The starting design is a 72-residue minibinder that lays its first two helices against a thioredoxin family protein from Halomicrobium.

Target sequence: MSVTLKDFYADWCGPCKTQDPILEELEEDWPDVDFEKVDVDEEQDVANEYQVRSLPTLVVENDDGVVERFVGVTQRDDLEEALQTAEA

Starting binder sequence: NYLRIPFSELENKIDFTLRIIVADMVRYADDREFYENQRQAFEDAVKKFSKQVPADRLTAIIMRAKILVAQQ

A model of the two together, with the target as the first chain:
């Protein structure tokens, strides 16, 4: 399975700055996952497609579609569980 | 009625940004740091958008965003 974690963010989003180091550390342990950052100011069409209405929003997806969606600052353990599910 | 006002393409883009910021101020109302960050983001965005659309249009967009967020 190809696994992507989409991080919907904006430069004006304070909670997104708390999320960033969590994702940076997670990425080091998950090199086969595509960590994609989506700037909602530059890609509103993508944000609308995923029905993003609050930031940060994190979407874990694989070849079959969306596996799990998180709204708000999300801790590593919850993200890892979703990544393990997406790889299975 | 702010819910029925038609918006231009530019106004829809402004509406998208302001609705998220307003929603997040509500979401983080009990988190002083996150709330203050989003409140500052709101003020900065309004200042930026005031240079792009007339004042009455921006007021309509803001009021609509507040109404829609309050109905969630």
């Amino acid at each position: 399975m190809s696994v992507t974690l989409k991080d919907f963010y904006a430069d004006w989003c304070g909670p997104c700055k708390t999320q960033d180091p969590i994702l940076e550390e997670l990425e080091e342990d998950w090199p086969d996952v595509d960590f994609e950052k989506v700037d909602v100011d530059e890609e509103q069409d993508v944000a609308n497609e995923y029905q993003v209405r609050s930031l940060p929003t994190l979407v874990v997806e694989n070849d079959d579609g969306v596996v799990e969606r998180f709204v708000g600052v999300t801790q590593r353990d919850d993200l890892e569980e979703a990544l393990q599910t997406a790889e299975a | 009625n702010y819910l029925r006002i038609p918006f231009s393409e530019l106004e829809n883009k402004i509406d998208f940004t302001l609705r998220i910021i307003v929603a997040d101020m509500v979401r983080y109302a009990d988190d002083r740091e996150f709330y203050e960050n989003q409140r500052q983001a709101f003020e900065d965005a309004v200042k930026k958008f005031s240079k792009q659309v007339p004042a009455d249009r921006l007021t309509a967009i803001i009021m609509r965003a507040k109404i829609l967020v309050a109905q969630q």

On the binder's first helix, Lys13 and Phe16 meet the target around Gln44, while Thr17, Ile20 and Ile21 gather around the target's Trp12. Further along, Asp24, Arg27 and Tyr28 hydrogen-bond to the target loop carrying Ser54 and Leu55. The second helix brings Phe34, Asn37 and Gln38 to the target's Gly14, Pro15 and Thr18.

Every structure and every effect on binding described here is computed, and none is measured. Each variant is compared with its parent, the best design up to that point. Mutations always refer to the binder.

## Positions 17, 23 and 34

What happens when T17I, A23G and F34H are made together? The result is a predicted loss, and the starting design remains the parent. Ile17 rests on the target's Trp12, as threonine did. His34 keeps the contacts with the target's Pro15 and Thr18, adds a hydrogen bond to Thr18 and gives up Val73. Gly23 loses alanine's faint contact with the target's Arg53. Glycine tends to destabilize helices, which makes it a plausible culprit, though it is not tested alone.

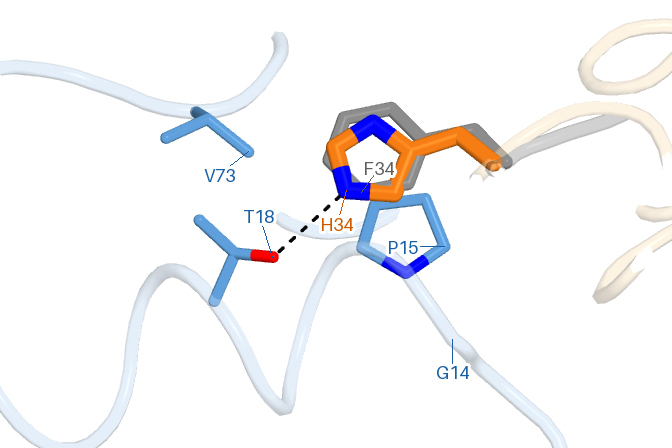
F34H near the target's Gly14, Pro15, Thr18 and Val73, with the old side chain gray, the new one orange and target residues blue. Dashes in these pictures mark polar contacts in a single prediction; the text follows the consensus of the predictions, so the two can differ.

## Positions 24, 34 and 37

How does F34H fare alongside D24N and N37S? This combination is computed to be favorable and becomes the parent. Asn24 keeps aspartate's hydrogen bonds to the target's Ser54 and Leu55 backbone, and now lies against Leu55. A neutral amide may be easier to bury here than a charge. His34 again bonds to the target's Thr18, Ser37 only grazes Gly14 and Pro15, and the binder's Gln38 moves its hydrogen bond from the backbone of Gly14 to that of Trp12. The mutations share the credit.

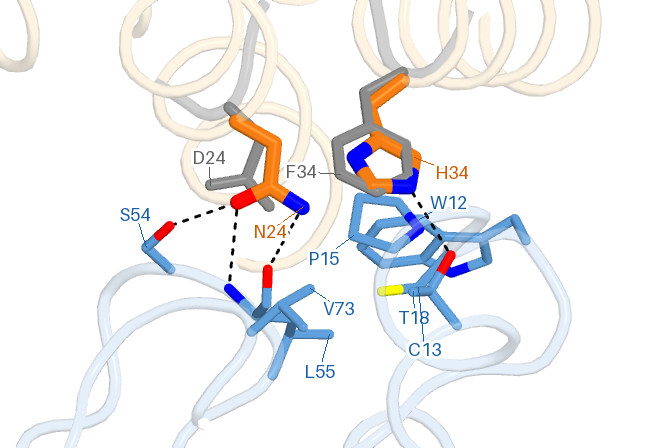
F34H and D24N among the target's Trp12, Pro15, Thr18, Ser54 and Leu55.

## Positions 13 and 24

What do K13Q and N24F do to this new parent? They bring a large predicted loss, and the parent stays. The binder can no longer be placed reliably, so any explanation rests on the old contacts. Lys13 lay against the target's Gln44, and Asn24 bonded to Ser54 and Leu55. Phenylalanine cannot make those side-chain hydrogen bonds and may be too bulky for the space.

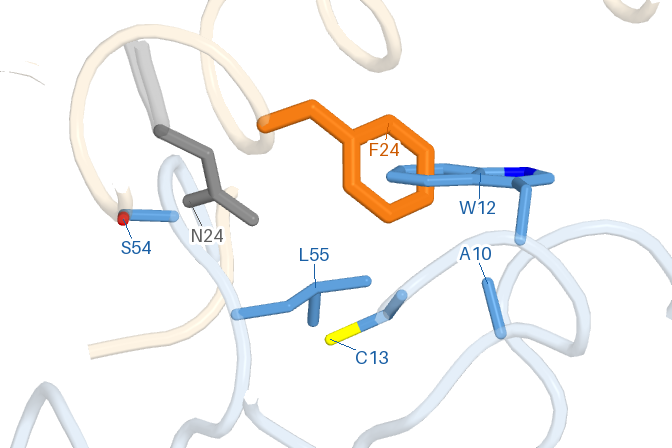
N24F laid onto the parent's pose, near the target's Trp12, Cys13, Ser54 and Leu55.

## Positions 24 and 34

And if N24S is paired with H34W? The pair is computed to be strongly unfavorable and is dropped. Ser24 seems too short for asparagine's hydrogen bonds and merely brushes the target's Leu55. Trp34 covers the target's Gly14, Pro15 and Thr18 but lacks the bond to Thr18. Elsewhere, the binder's Tyr28 loses its bond to the Leu55 backbone, Phe16 leaves Val40 and Gln38 leaves Pro15, suggesting that the whole interface loosens.

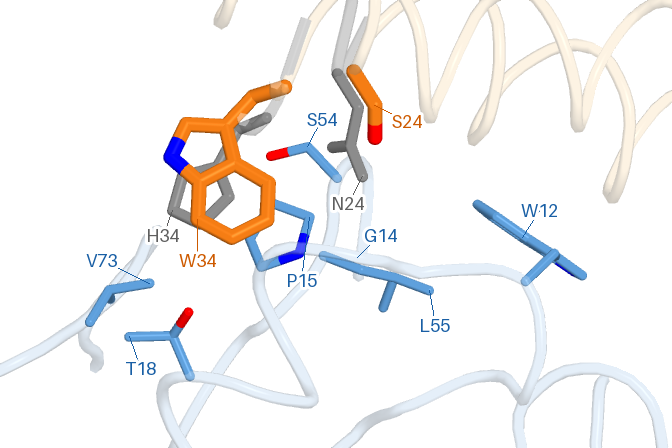
H34W and N24S with the target's Gly14, Pro15, Thr18, Ser54 and Leu55.

## Positions 27 and 34

Where do R27I and H34Y lead? Predicted binding is essentially unchanged, so the parent is kept. Arg27 bonded to the target's Ser54 and lay against Val71, whereas Ile27 only skims them. The binder's Asn24 also loses its bond to Ser54. Tyr34, however, keeps the hydrogen bond to the target's Thr18 and reaches Val73. The two mutations may offset each other, or neither may matter much.

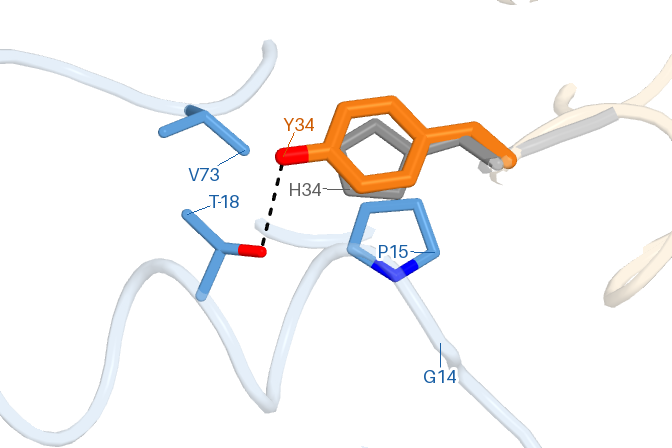
H34Y beside the target's Gly14, Pro15, Thr18 and Val73.

## Positions 24 and 37

What comes of N24Y with S37V? A large predicted loss rules this variant out, and it has no dependable placement on the target. Tyrosine can form hydrogen bonds, but its hydroxyl sits much farther out than asparagine's amide and probably cannot serve the same target loop. Valine adds a branched side chain, less suited to a helix, where serine only grazed the target's Gly14 and Pro15.

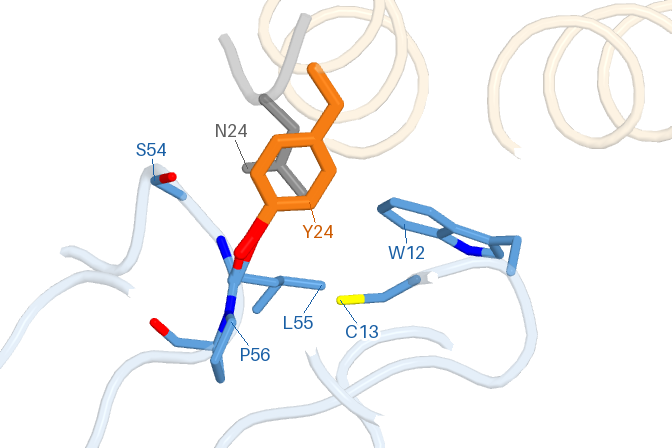
N24Y near the target's Trp12, Cys13, Ser54, Leu55 and Pro56.

## Positions 21 and 34

How does H34Y behave when its partner is I21F? This pairing is computed to be highly unfavorable and is set aside. Its position on the target is uncertain. Because Tyr34 appeared in a variant that matched the parent, suspicion falls on Phe21. Ile21 fitted against the target's Trp12, and a rigid aromatic ring may not fit the same space.

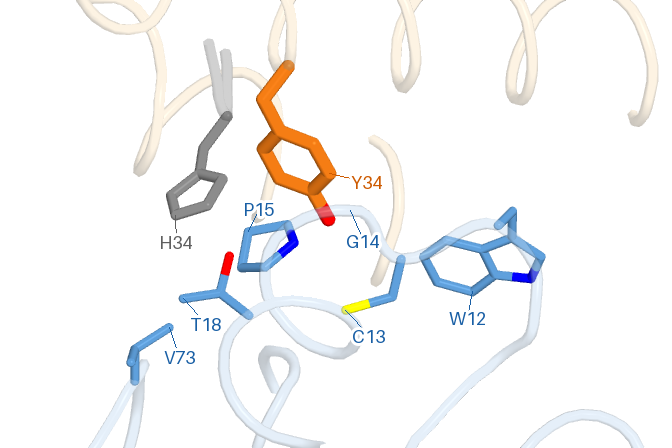
H34Y with the target's Trp12, Gly14, Pro15, Thr18 and Val73.

## Positions 17 and 24

What is the effect of two tryptophans, T17W and N24W? The predicted loss is large, and neither is kept. No reliable binding arrangement emerges. Thr17 touched the target's Trp12 and Asn24 bonded to the neighboring loop, so the largest amino acid replaces a compact one at both sites. Crowding is a reasonable inference, and every aromatic tried at position 24 has come with a similar collapse.

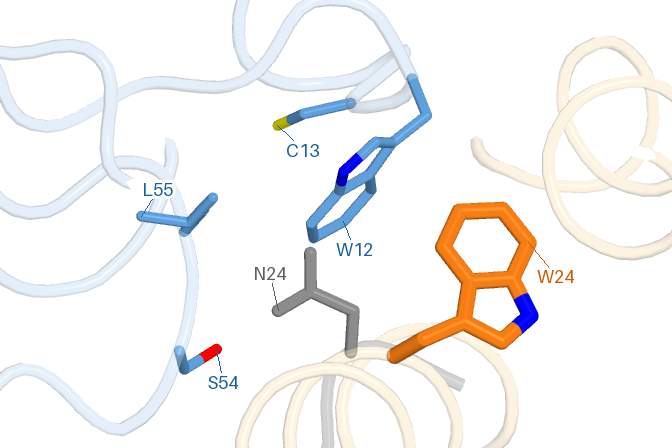
N24W laid onto the parent's pose, beside the target's Trp12, Cys13, Ser54 and Leu55.

## Positions 13, 16 and 28

What follows from K13F, F16M and Y28K? Together they are computed to be very unfavorable, and the parent stands. The binder finds no clear seat. In the parent, Lys13 meets the target's Gln44, Phe16 spreads across Val40, Gln44, Ala47 and Asn48, and Tyr28 touches Pro15 while bonding to the Leu55 backbone. Replacing both rings with flexible chains may weaken both ends of the helix's contact with the target.

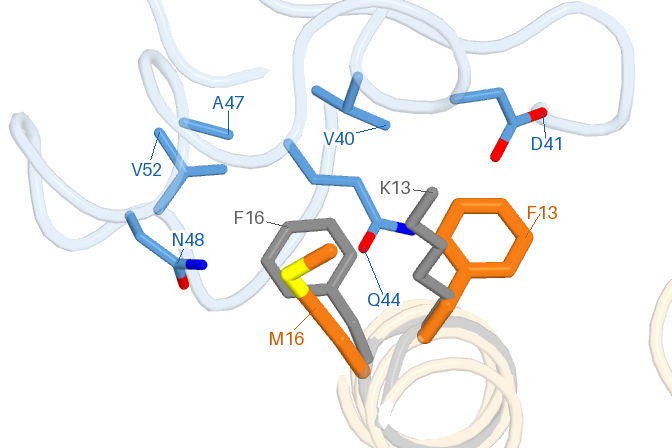
F16M and K13F laid onto the parent's pose, near the target's Val40, Asp41, Gln44, Ala47 and Asn48.

## Positions 17 and 21

How do T17Y and I21E turn out? They produce a large predicted loss and are discarded. The placement is too uncertain to read new contacts, but both original residues touched the target's Trp12. Glutamate brings a charge to that largely nonpolar ring, and tyrosine adds considerable bulk. Either could disturb the fit.

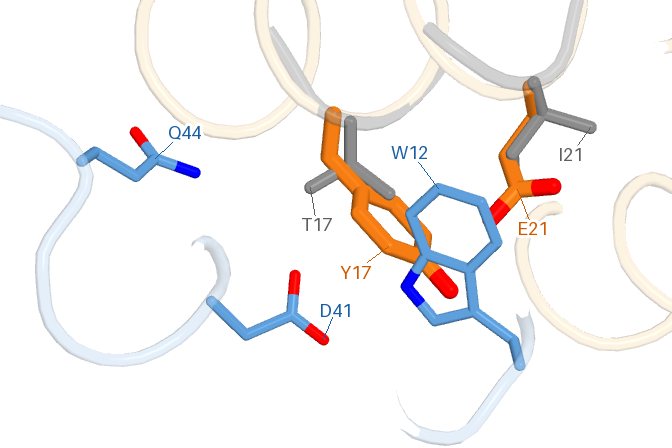
T17Y and I21E laid onto the parent's pose, with the target's Trp12, Asp41 and Gln44.

## Positions 20 and 28

What if two side chains shrink, through I20T and Y28A? The variant is computed to be far less favorable and goes no further. Thr20 still touches the target's Trp12, Ser54 and Leu55 but no longer reaches Arg53. Ala28 loses both tyrosine's contact with Pro15 and its bond to the Leu55 backbone. The binder's Ala23 now meets Ser54, while Asn24 loses its bond there. Less nonpolar surface and fewer hydrogen bonds are the likely costs.

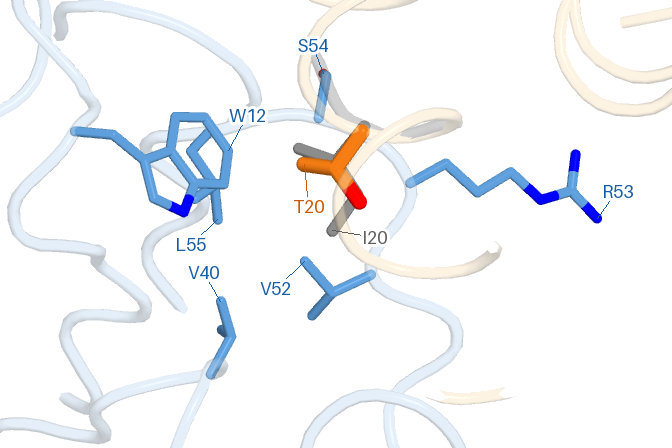
I20T among the target's Trp12, Val40, Val52, Arg53, Ser54 and Leu55.

## Positions 15 and 17

What does T17I do in the company of D15L? The answer is a predicted gain, and this variant becomes the parent. Ile17 keeps the contact with the target's Trp12 and extends to Asp41, plausibly giving the ring a more hydrophobic neighbor without aromatic bulk. Position 15 has no lasting target contact before or after, though leucine may stabilize the helix. The gain comes despite the binder's Arg19 moving close to the like-charged target Arg53, and it cannot be assigned to either mutation alone.

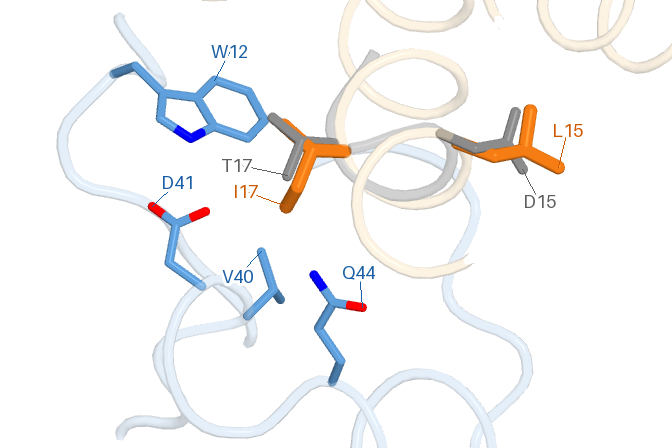
T17I and D15L with the target's Trp12, Val40, Asp41 and Gln44.

## Positions 30, 32 and 66

What about D30G, R32E and K66M? They make no appreciable difference to predicted binding and are not carried forward. These positions lie in a loop, the second helix and the third helix, respectively. None holds a steady contact with the target in either design, which fits the indifference to their changes in charge.

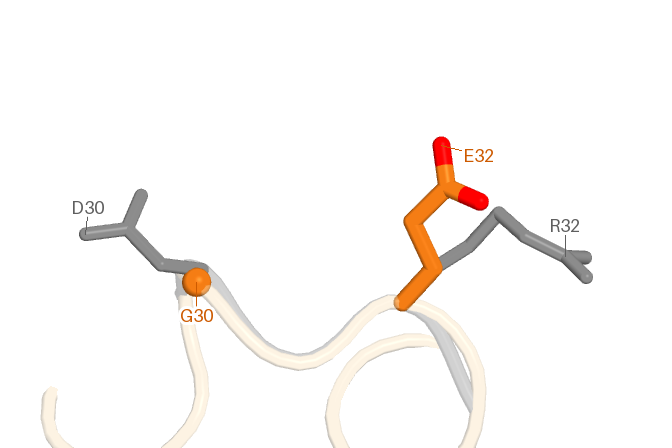
D30G and R32E, with no target residue close enough to be drawn.

## Positions 16 and 34

How does the design respond to F16W and H34I? It suffers a large predicted loss, and the parent is retained. Trp16 still covers the target's Val40, Gln44 and Ala47 and gains a hydrogen bond to Asn48. Ile34 keeps only Pro15, giving up Thr18. The binder's Tyr28 gains a bond to the Val73 backbone, but Lys13 and Arg27 lose their bonds to Gln44 and Val71, and Ile17 leaves Asp41. New hydrogen bonds evidently need not compensate for a disturbed fit.

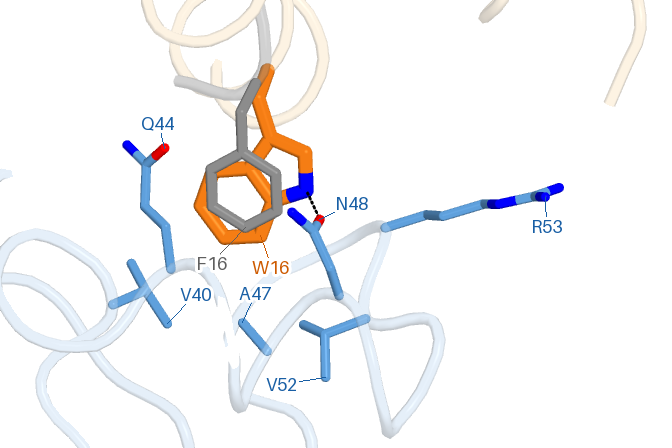
F16W against the target's Val40, Gln44, Ala47, Asn48, Val52 and Arg53.

## Positions 19 and 20

What happens with R19A and I20Q? They are computed to be strongly unfavorable and are left behind. The binder's position becomes unresolved. Ala19 removes a positive charge near the target's Arg53, which might be expected to help, though Arg19 also lay against that residue. Ile20 sat amid the target's Trp12, Arg53, Ser54 and Leu55, and polar glutamine there seems the likelier cause.

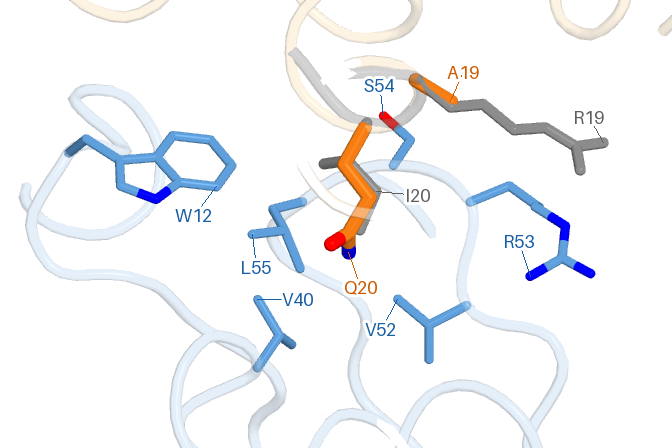
I20Q and R19A laid onto the parent's pose, near the target's Trp12, Arg53, Ser54 and Leu55.

## Positions 20 and 24

What if two side chains grow, through I20Y and N24Q? A large predicted loss follows, so the parent is unchanged. Tyr20 keeps isoleucine's contacts, adds the target's Val40 and Val52, and bonds to the Val52 backbone. Gln24 touches Trp12 and retains the bond to Leu55 but not to Ser54. Meanwhile the binder's Lys13 leaves Gln44 and Phe16 leaves Ala47. The larger residues may lever that end of the helix away.

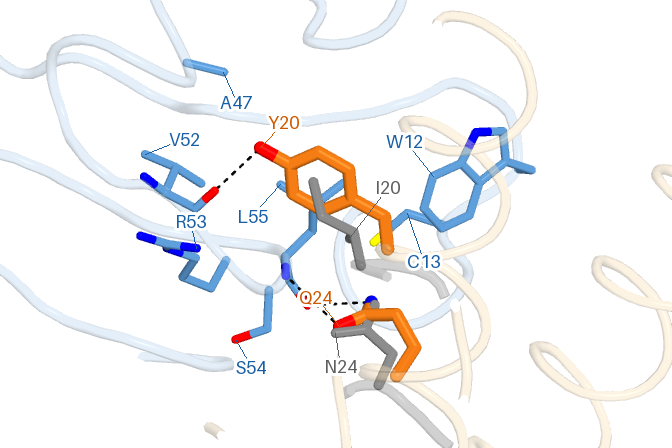
I20Y and N24Q among the target's Trp12, Val52, Arg53, Ser54 and Leu55.

## Positions 13, 24 and 28

How do K13L, N24S and Y28F fare? The trio is computed to be very unfavorable and is not adopted. With no trustworthy placement, the parent's contacts are the only guide. Phe28 lacks the hydroxyl for bonding to the target's Leu55 backbone, and Ser24 previously fell short of that loop, so both links may vanish together. Leu13 also alters the surface facing the target's Gln44.

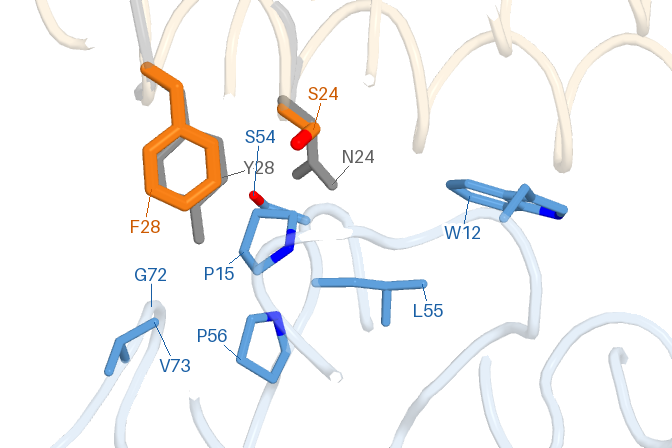
Y28F and N24S laid onto the parent's pose, near the target's Trp12, Pro15, Ser54, Leu55 and Val73.

## The resulting design

The best design overall carries D15L, T17I, D24N, F34H and N37S. It shows a large predicted gain over the start, and its interface is modelled with confidence.

Final binder sequence: NYLRIPFSELENKILFILRIIVANMVRYADDREHYESQRQAFEDAVKKFSKQVPADRLTAIIMRAKILVAQQ

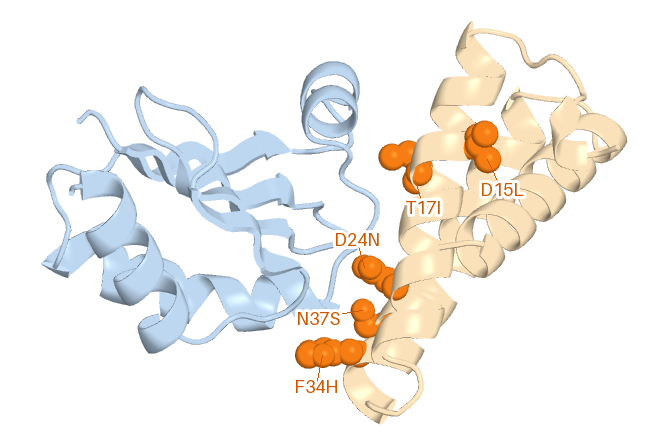
The whole final complex, with the target pale blue, the binder pale orange and side chains that differ from the start as orange spheres.

## What this target wants

Because the mutations came in groups, these preferences are inferences. The predictions favor medium-sized aliphatic side chains around the target's Trp12, supplied by isoleucines at binder positions 17, 20 and 21. They favor a compact amide at 24 and tyrosine at 28, both bonding to the target's Leu55 backbone. Phe16, with Lys13 beside it, holds the patch around the target's Gln44.

At binder position 34, a ring that covers the target's Pro15 and bonds to Thr18 appears suitable, whether histidine or tyrosine. Ser37 and Gln38 add hydrogen bonds to the target backbone at Gly14 and Trp12. Position 27 seems more forgiving, as do the noncontacting positions 30, 32 and 66.

The predictions argue against aromatic bulk at 17, 20, 21 or 24, polar replacements at 20 or 21, serine at 24, the loss of Tyr28 and perhaps glycine within the first helix. Above all, they favor a close fit along the whole helix over extra contacts at one site.